# Designing a minibinder for NAD(P)H dehydrogenase (quinone)

The target is NAD(P)H dehydrogenase (quinone) from Nocardiaceae.

Target sequence: MTNETTRPNVVLVVAHPDNDSATWAIGRAIEQGIETDGNATVTTHDLSRAGFDPVFGEQDLAHYRQAGAVPADVLREQRLLDSADVVVVLFPVYWWAMPALAKGWIDRVFTRGWAYDDGPDGGPSAIDQLHFVGVAAVDGGTYDRRGYREAMTTQLQHGIAGYSRIEESSVRLLFGAETDDPQVHEHLIAEGYKIGADMAQRAQLVFDRAGES

Starting binder sequence: ETPRERVQRRQRRARRAIRAADAEEGATPQDMLRRILRAFGLDPATSTVADLLRDLLPAAPDDEIAAYADEFDAIDDISDAASFFYKIQRKMR

Predicted structure:
Amino acid sequence: MTNETTRPNVVLVVAHPDNDSATWAIGRAIEQGIETDGNATVTTHDLSRAGFDPVFGEQDLAHYRQAGAVPADVLREQRLLDSADVVVVLFPVYWWAMPALAKGWIDRVFTRGWAYDDGPDGGPSAIDQLHFVGVAAVDGGTYDRRGYREAMTTQLQHGIAGYSRIEESSVRLLFGAETDDPQVHEHLIAEGYKIGADMAQRAQLVFDRAGES
Amino acid sequence: ETPRERVQRRQRRARRAIRAADAEEGATPQDMLRRILRAFGLDPATSTVADLLRDLLPAAPDDEIAAYADEFDAIDDISDAASFFYKIQRKMR
Repeated sequence: MTNETTRPNVVLVVAHPDNDSATWAIGRAIEQGIETDGNATVTTHDLSRAGFDPVFGEQDLAHYRQAGAVPADVLREQRLLDSADVVVVLFPVYWWAMPALAKGWIDRVFTRGWAYDDGPDGGPSAIDQLHFVGVAAVDGGTYDRRGYREAMTTQLQHGIAGYSRIEESSVRLLFGAETDDPQVHEHLIAEGYKIGADMAQRAQLVFDRAGES
Repeated sequence: ETPRERVQRRQRRARRAIRAADAEEGATPQDMLRRILRAFGLDPATSTVADLLRDLLPAAPDDEIAAYADEFDAIDDISDAASFFYKIQRKMR
């Protein structure tokens, strides 16, 4: 088999209902940054258009209690993530946190036996790298003064990624998303492109490490 | 390289082989098995799925290996084969 049939892949999960939103504009910039050099691919997963149900229900609870199977919709999400070299989760910041759609996706998809090992020694993560990109309306000064940036970083990077034993993770917050200022908008798009280029490089690193003896 | 890093590297190797086989138009579950066998240095002409499973899951008891092998033998669709091997990949320790 040659490398021409497979390439480093970034899965970009987007949790915004409006494809005309600032979040999606940044998402398109991330896609462009990933694909610029032609070395990496992006698979974009639109949670809203896919109709993903974020509500943790009885079947999810039965699986957690080891009394039922992983729900079929959750398995499809996990298979998508299993195929990725890098996973990026892009969301609008609602109430200083991930919105219900993104948080519910984490709640349901990051199951016992897939995201974390319940054995005595714990095993490695199913995911090599997990990166969060939050898009916020207000400026970053408010987040820093109130500790919201630190709180989000703790929950996402140390809580979710860390507990899942994911060795490489990050939390990036992009501010000013509801601006009327075209220069701020252009800056946000440029940041998206830079994030995408970085994710492509990270995906290449993961991809290359798979072939090492 | 730590034991955890070694397992992760082997998991990435398995994932890459699964993805490559799943991307091949017309590939069968046996084509996927052969690709994974080659990725782990096992001879595809003589090795069985049980041989691969013992290599990937060295602590698993024989009856668990046999059950997984029976599960694979019942699979006739490439997508189900990919899901099966992703499940195995996640169980590697």

Every structure and binding outcome described here is computed rather than measured.

## The middle of helix 1 and a loop

The first variant changes the binder's Arg13 to Lys and Arg16 to Val, and its predicted association with the target is on par with the baseline, the starting design. On helix 1, Arg13 hydrogen-bonds to the backbone of target Glu212, while Arg16 rests against target Phe207 and Ala210. Lys13 gives up the hydrogen bond and only grazes Ala210, and the shorter Val16 keeps just Phe207. Binder Arg15 also shifts, gaining a salt bridge to target Asp85, which may offset the losses. Neither mutation is kept.

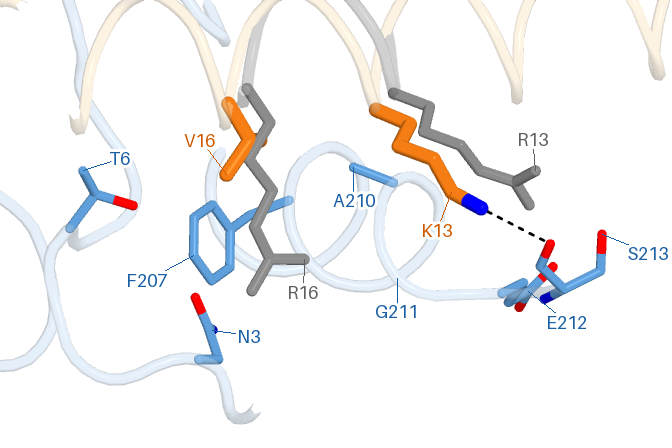
Arg13 to Lys and Arg16 to Val near target Phe207, Ala210 and Glu212, with old side chains in gray, new ones in orange and target residues in blue. Here and below, any dashes link polar atoms that lie close in one sampled model; the discussion ignores those that don't recur across predictions.

Our calculations indicate that Ala59 to Gly is neutral toward complex formation. This binder loop position has no steady contact with the target as either residue, so removing its methyl group probably matters little. The baseline keeps Ala59.

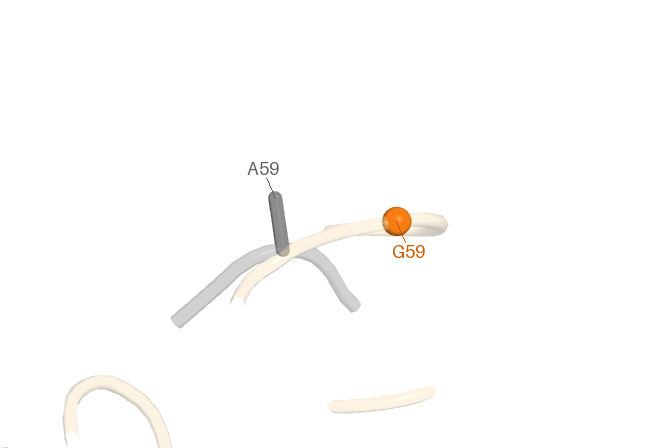
Ala59 to Gly, with no target residue close enough to be drawn.

Changing binder Arg16 to Phe seems to hurt predicted binding badly. An aromatic ring might look like a natural partner for target Phe207 and Ala210, but the variant can no longer be placed reliably on the target. One possibility is that a bulky, wholly nonpolar side chain suits this spot less well than flexible arginine with its polar tip. The mutation is dropped.

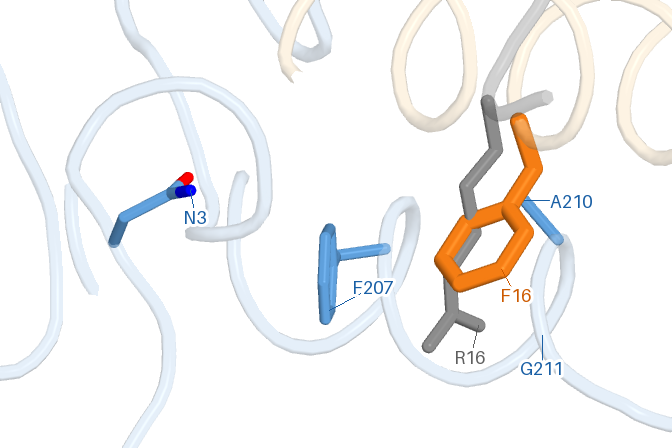
Arg16 to Phe beside target Phe207, Ala210 and Gly211.

## Around target Arg79 and Phe207

For binder Ala82 to Asp, the predicted binding verdict is much worse. Ala82 sits on helix 5 and just brushes target Arg79. Aspartate could in principle pair with that arginine, yet no dependable binding arrangement emerges. The position may be too tight for a carboxylate, or the charge may be unwelcome near the target's own Asp82. Alanine stays.

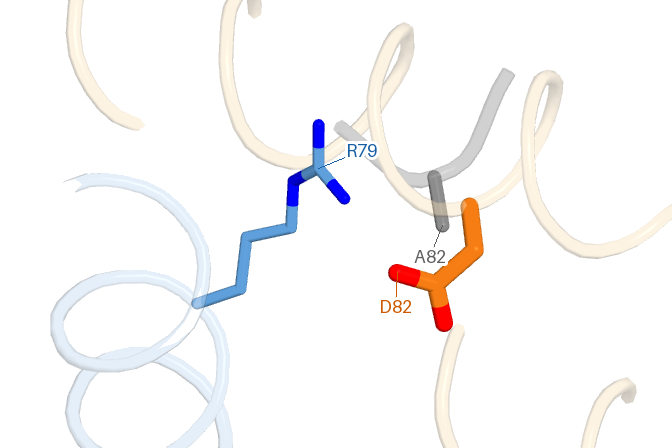
Ala82 to Asp next to target Arg79.

The variant with Glu5 to Thr and Ser83 to Gly is predicted to be a weaker binder than the baseline. Both original contacts are faint: binder Glu5 on helix 1 with target Glu167, and binder Ser83 on helix 5 with target Arg79. The new complex is too uncertain to inspect. Threonine and especially glycine tend to be poor helix formers, which could contribute, but the two effects cannot be separated. Both are discarded.

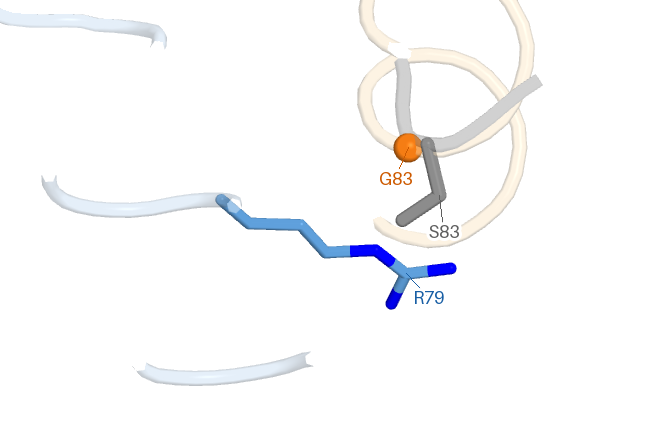
Ser83 to Gly next to target Arg79.

For the binder carrying Arg16 to Leu and Asp22 to Asn, modelled association is strongly disfavored. The mutations replace the side chain lying against target Phe207 and Ala210 and remove the charge behind Asp22's salt bridge to target Arg79. With no trustworthy model of the complex, either could be responsible, although leucine echoes phenylalanine as a sizeable nonpolar residue at position 16. The baseline is unchanged.

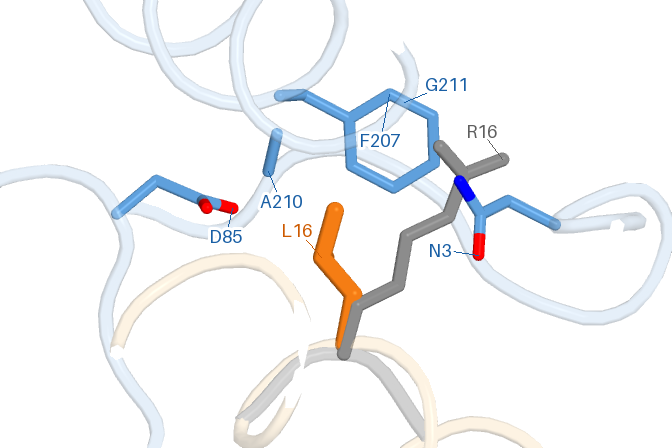
Arg16 to Leu near target Asp85, Phe207 and Ala210.

## Helix 5 and the binder's tail

Our calculations indicate that binder Tyr86 to Asp strongly disfavors complex formation. The tyrosine on helix 5 lies across target Arg79, Asp82 and Ser83, and without it the binder's position becomes uncertain. Aspartate likely covers too little of that surface, and it may also repel target Asp82. Tyr86 is retained.

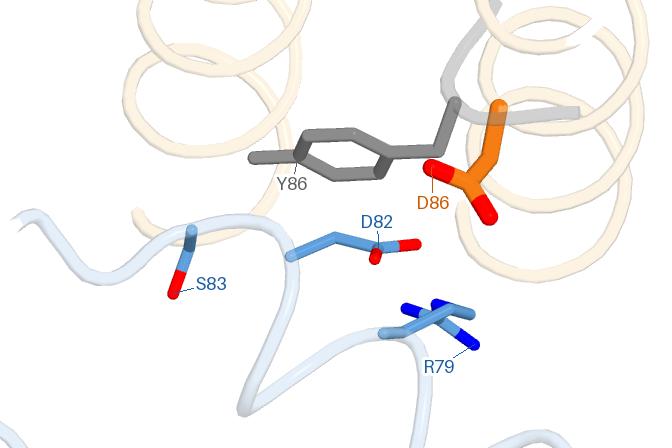
Tyr86 to Asp facing target Arg79, Asp82 and Ser83.

The Arg93 to Gln change also seems to hurt, with a large drop in predicted binding. Arg93, the binder's terminal residue, forms a salt bridge with target Asp117 and touches Gly123, and the glutamine variant yields no reliable complex. Losing the charge is a tempting explanation, but the same bridge disappears in the first two variants at no evident cost. The contacts therefore leave this result largely unexplained. Arginine stays.

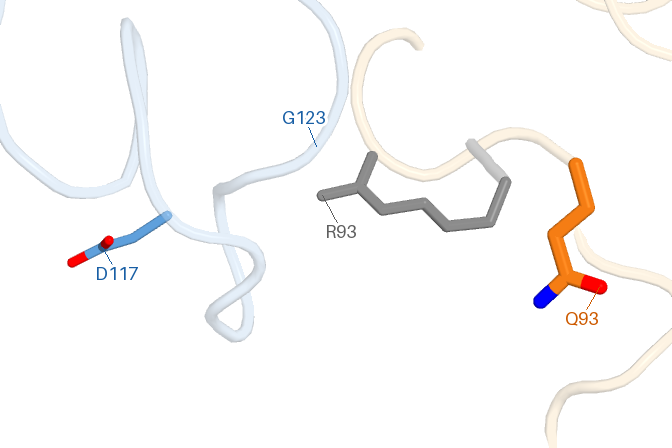
Arg93 to Gln near target Asp117 and Gly123.

## Helix 1 along target Asp85 and Ala210

With binder Arg16 to Tyr and Ala20 to Ser, the computed binding verdict is improved. Tyr16 preserves arginine's contacts with target Phe207 and Ala210 and also reaches target Asp85, to which it hydrogen-bonds. Position 20 stays peripheral, moving from a light touch on target Thr6 to one on Thr5. Elsewhere, binder Gln8 gains a hydrogen bond to target Glu167, and Arg93 again loses its salt bridge.

Tyrosine differs from phenylalanine only by a hydroxyl, which suggests that a large residue here benefits from a polar tip, while little valine may get by without one. Ser20 arrives at the same time, however, so Tyr16 cannot take sole credit. Both mutations enter the new baseline.

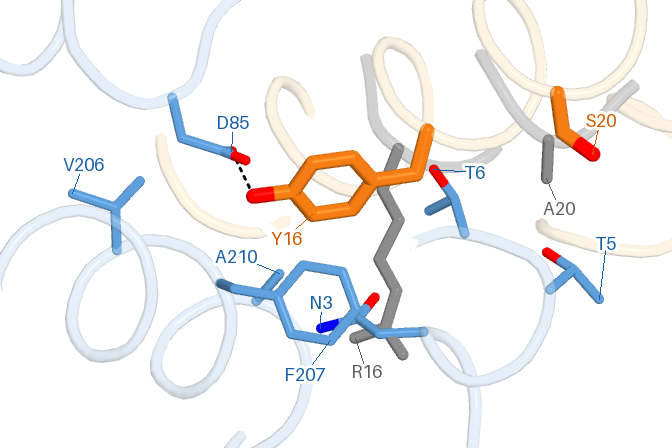
Arg16 to Tyr and Ala20 to Ser near target Thr5, Thr6, Asp85, Phe207 and Ala210.

The variant with Arg9 to Leu and Ser79 to Trp is predicted to bind about as well as this baseline. On helix 1, binder Arg9 lies against target Ala210 and Ser213, whereas Leu9 meets Arg209. On helix 5, binder Ser79 scarcely reaches target Arg79, while Trp79 spreads over Leu75, Arg76 and Arg79. The extra contact brings no net gain, though one mutation could be masking the other. Neither is carried forward.

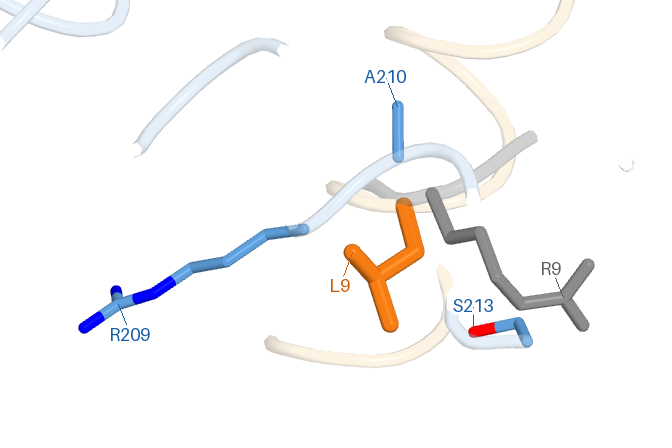
Arg9 to Leu beside target Arg209, Ala210 and Ser213.

For the binder carrying Arg9 to Ile alone, predicted association is favored over the baseline. Ile9 trades arginine's contacts with target Ala210 and Ser213 for only glancing ones with Arg209 and Glu212, so added contact does not explain the gain. Removing a positive charge near target Arg209 might help. Leucine removes it too, but its effect is entangled with that of Trp79. Ile9 joins the baseline.

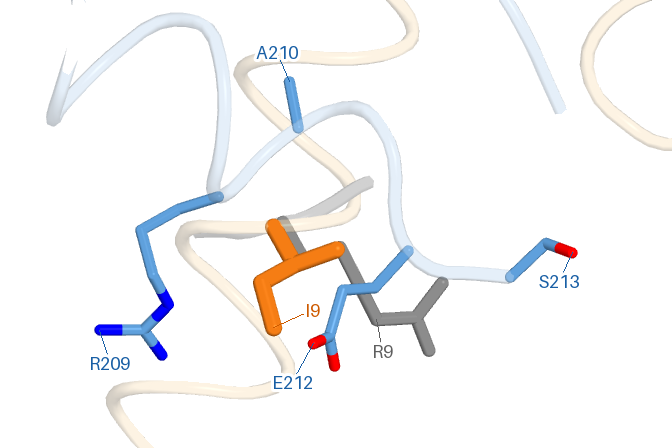
Arg9 to Ile near target Arg209, Ala210, Glu212 and Ser213.

Our calculations indicate that combining Ser20 to Thr with Ser79 to Trp disfavors complex formation. Binder Thr20 skims target Thr5 and Thr6 just as serine does. Trp79 again covers target Leu75 and Arg79, this time with a backbone hydrogen bond to the latter. Meanwhile binder Arg15 loses its hydrogen bonds to the backbone of target Asp82 and Ala126, although new contacts appear elsewhere. The bulkier residues may nudge the binder into a poorer fit, but neither is tested alone. Both serines remain.

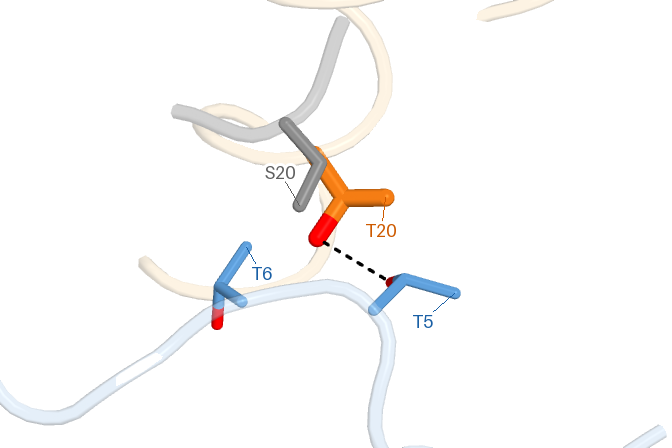
Ser20 to Thr beside target Thr5 and Thr6.

## Helix 1 along target Asp128 and the nearby loops

Changing binder Gln8 to Arg seems to do little for predicted binding. Gln8 rests on target Pro124. Arginine instead lies against Ala126, hydrogen-bonds to the backbone of Ala126 and Ile127, and forms a salt bridge with Asp128. Such polar contacts may only repay the cost of shedding water and immobilizing a long side chain, especially as binder Arg12 already pairs with Asp128 in the baseline. Gln8 stays.

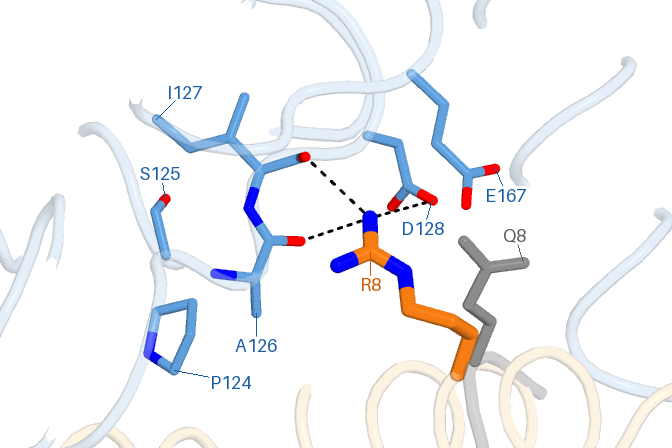
Gln8 to Arg near target Pro124, Ala126, Ile127 and Asp128.

For binder Arg12 to Leu, the predicted verdict is improved binding. Arg12 forms its salt bridge with target Asp128 and touches Val206 and Ala210, but it also sits close to the positive charge of target Arg209. Leu12 gives up the bridge and settles against Arg209 and Ala210, while binder Gln11 gains contact with target Pro124. Relief from repulsion, together with a nonpolar fit against Arg209's hydrocarbon stem, plausibly outweighs the lost ion pair. Leu12 is carried forward.

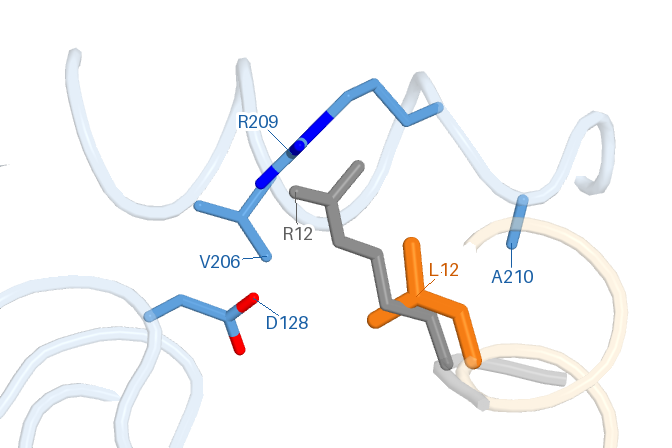
Arg12 to Leu among target Asp128, Val206, Arg209 and Ala210.

The Arg19 to Lys variant is predicted to be a far weaker binder than the baseline. Binder Arg19 hydrogen-bonds to target Thr6 and to the backbone of Arg7 and Ser83, leans on Ser83, and forms a salt bridge with Asp85. With lysine, the complex cannot be modelled with confidence. Lysine keeps the charge, but its single amino group probably cannot span the partners that arginine's broad guanidinium group holds together. Arg19 is retained.

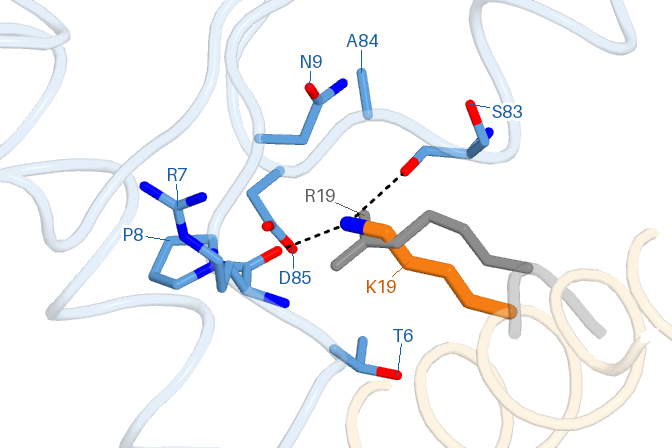
Arg19 to Lys near target Thr6, Arg7, Ser83 and Asp85.

## What this target wants from a binder

The best design carries Ile9, Leu12, Tyr16 and Ser20. It is predicted to bind far better than the starting design, and its interface is modelled with confidence.

Final binder sequence: ETPRERVQIRQLRARYAIRSADAEEGATPQDMLRRILRAFGLDPATSTVADLLRDLLPAAPDDEIAAYADEFDAIDDISDAASFFYKIQRKMR

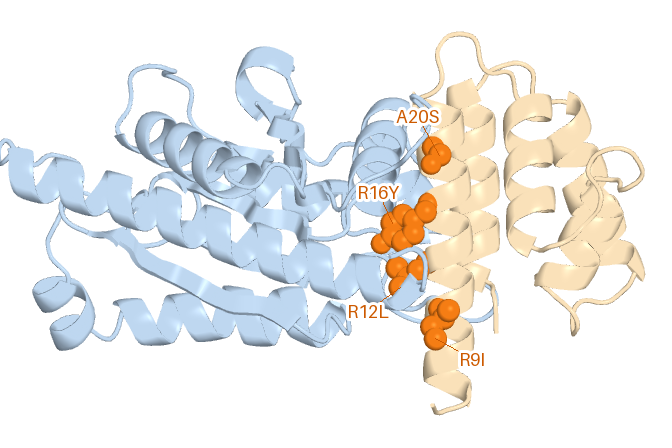
The whole final complex, with the target in pale blue, the binder in pale orange and the side chains that differ from the start as orange spheres.

On binder helix 1, the predictions favor aliphatic side chains facing target Arg209 and Ala210, namely isoleucine at 9 and leucine at 12. At 16 they favor tyrosine, tested together with Ser20, whose ring meets target Phe207 and whose hydroxyl can reach Asp85. Position 19 calls for arginine and its hydrogen-bond network. Binder Arg15, never mutated, adds salt bridges to target Asp85 and Asp128.

On helix 5, the predictions favor keeping Tyr86 across target Arg79, Asp82 and Ser83, with a small, uncharged alanine at binder position 82. Binder Arg90, also untested, pairs with target Asp82 and touches Trp114. Arginine is preferred over glutamine at 93, for reasons that remain unclear.

The calculations argue against phenylalanine at binder position 16, lysine at 19, aspartate at 82 or 86, and positive charge beside target Arg209. Leu16 and Gly83 deserve caution, though each appears only alongside another mutation. Extra contacts alone are a poor guide: neither Arg8 nor the variants containing Trp79 improve predicted binding.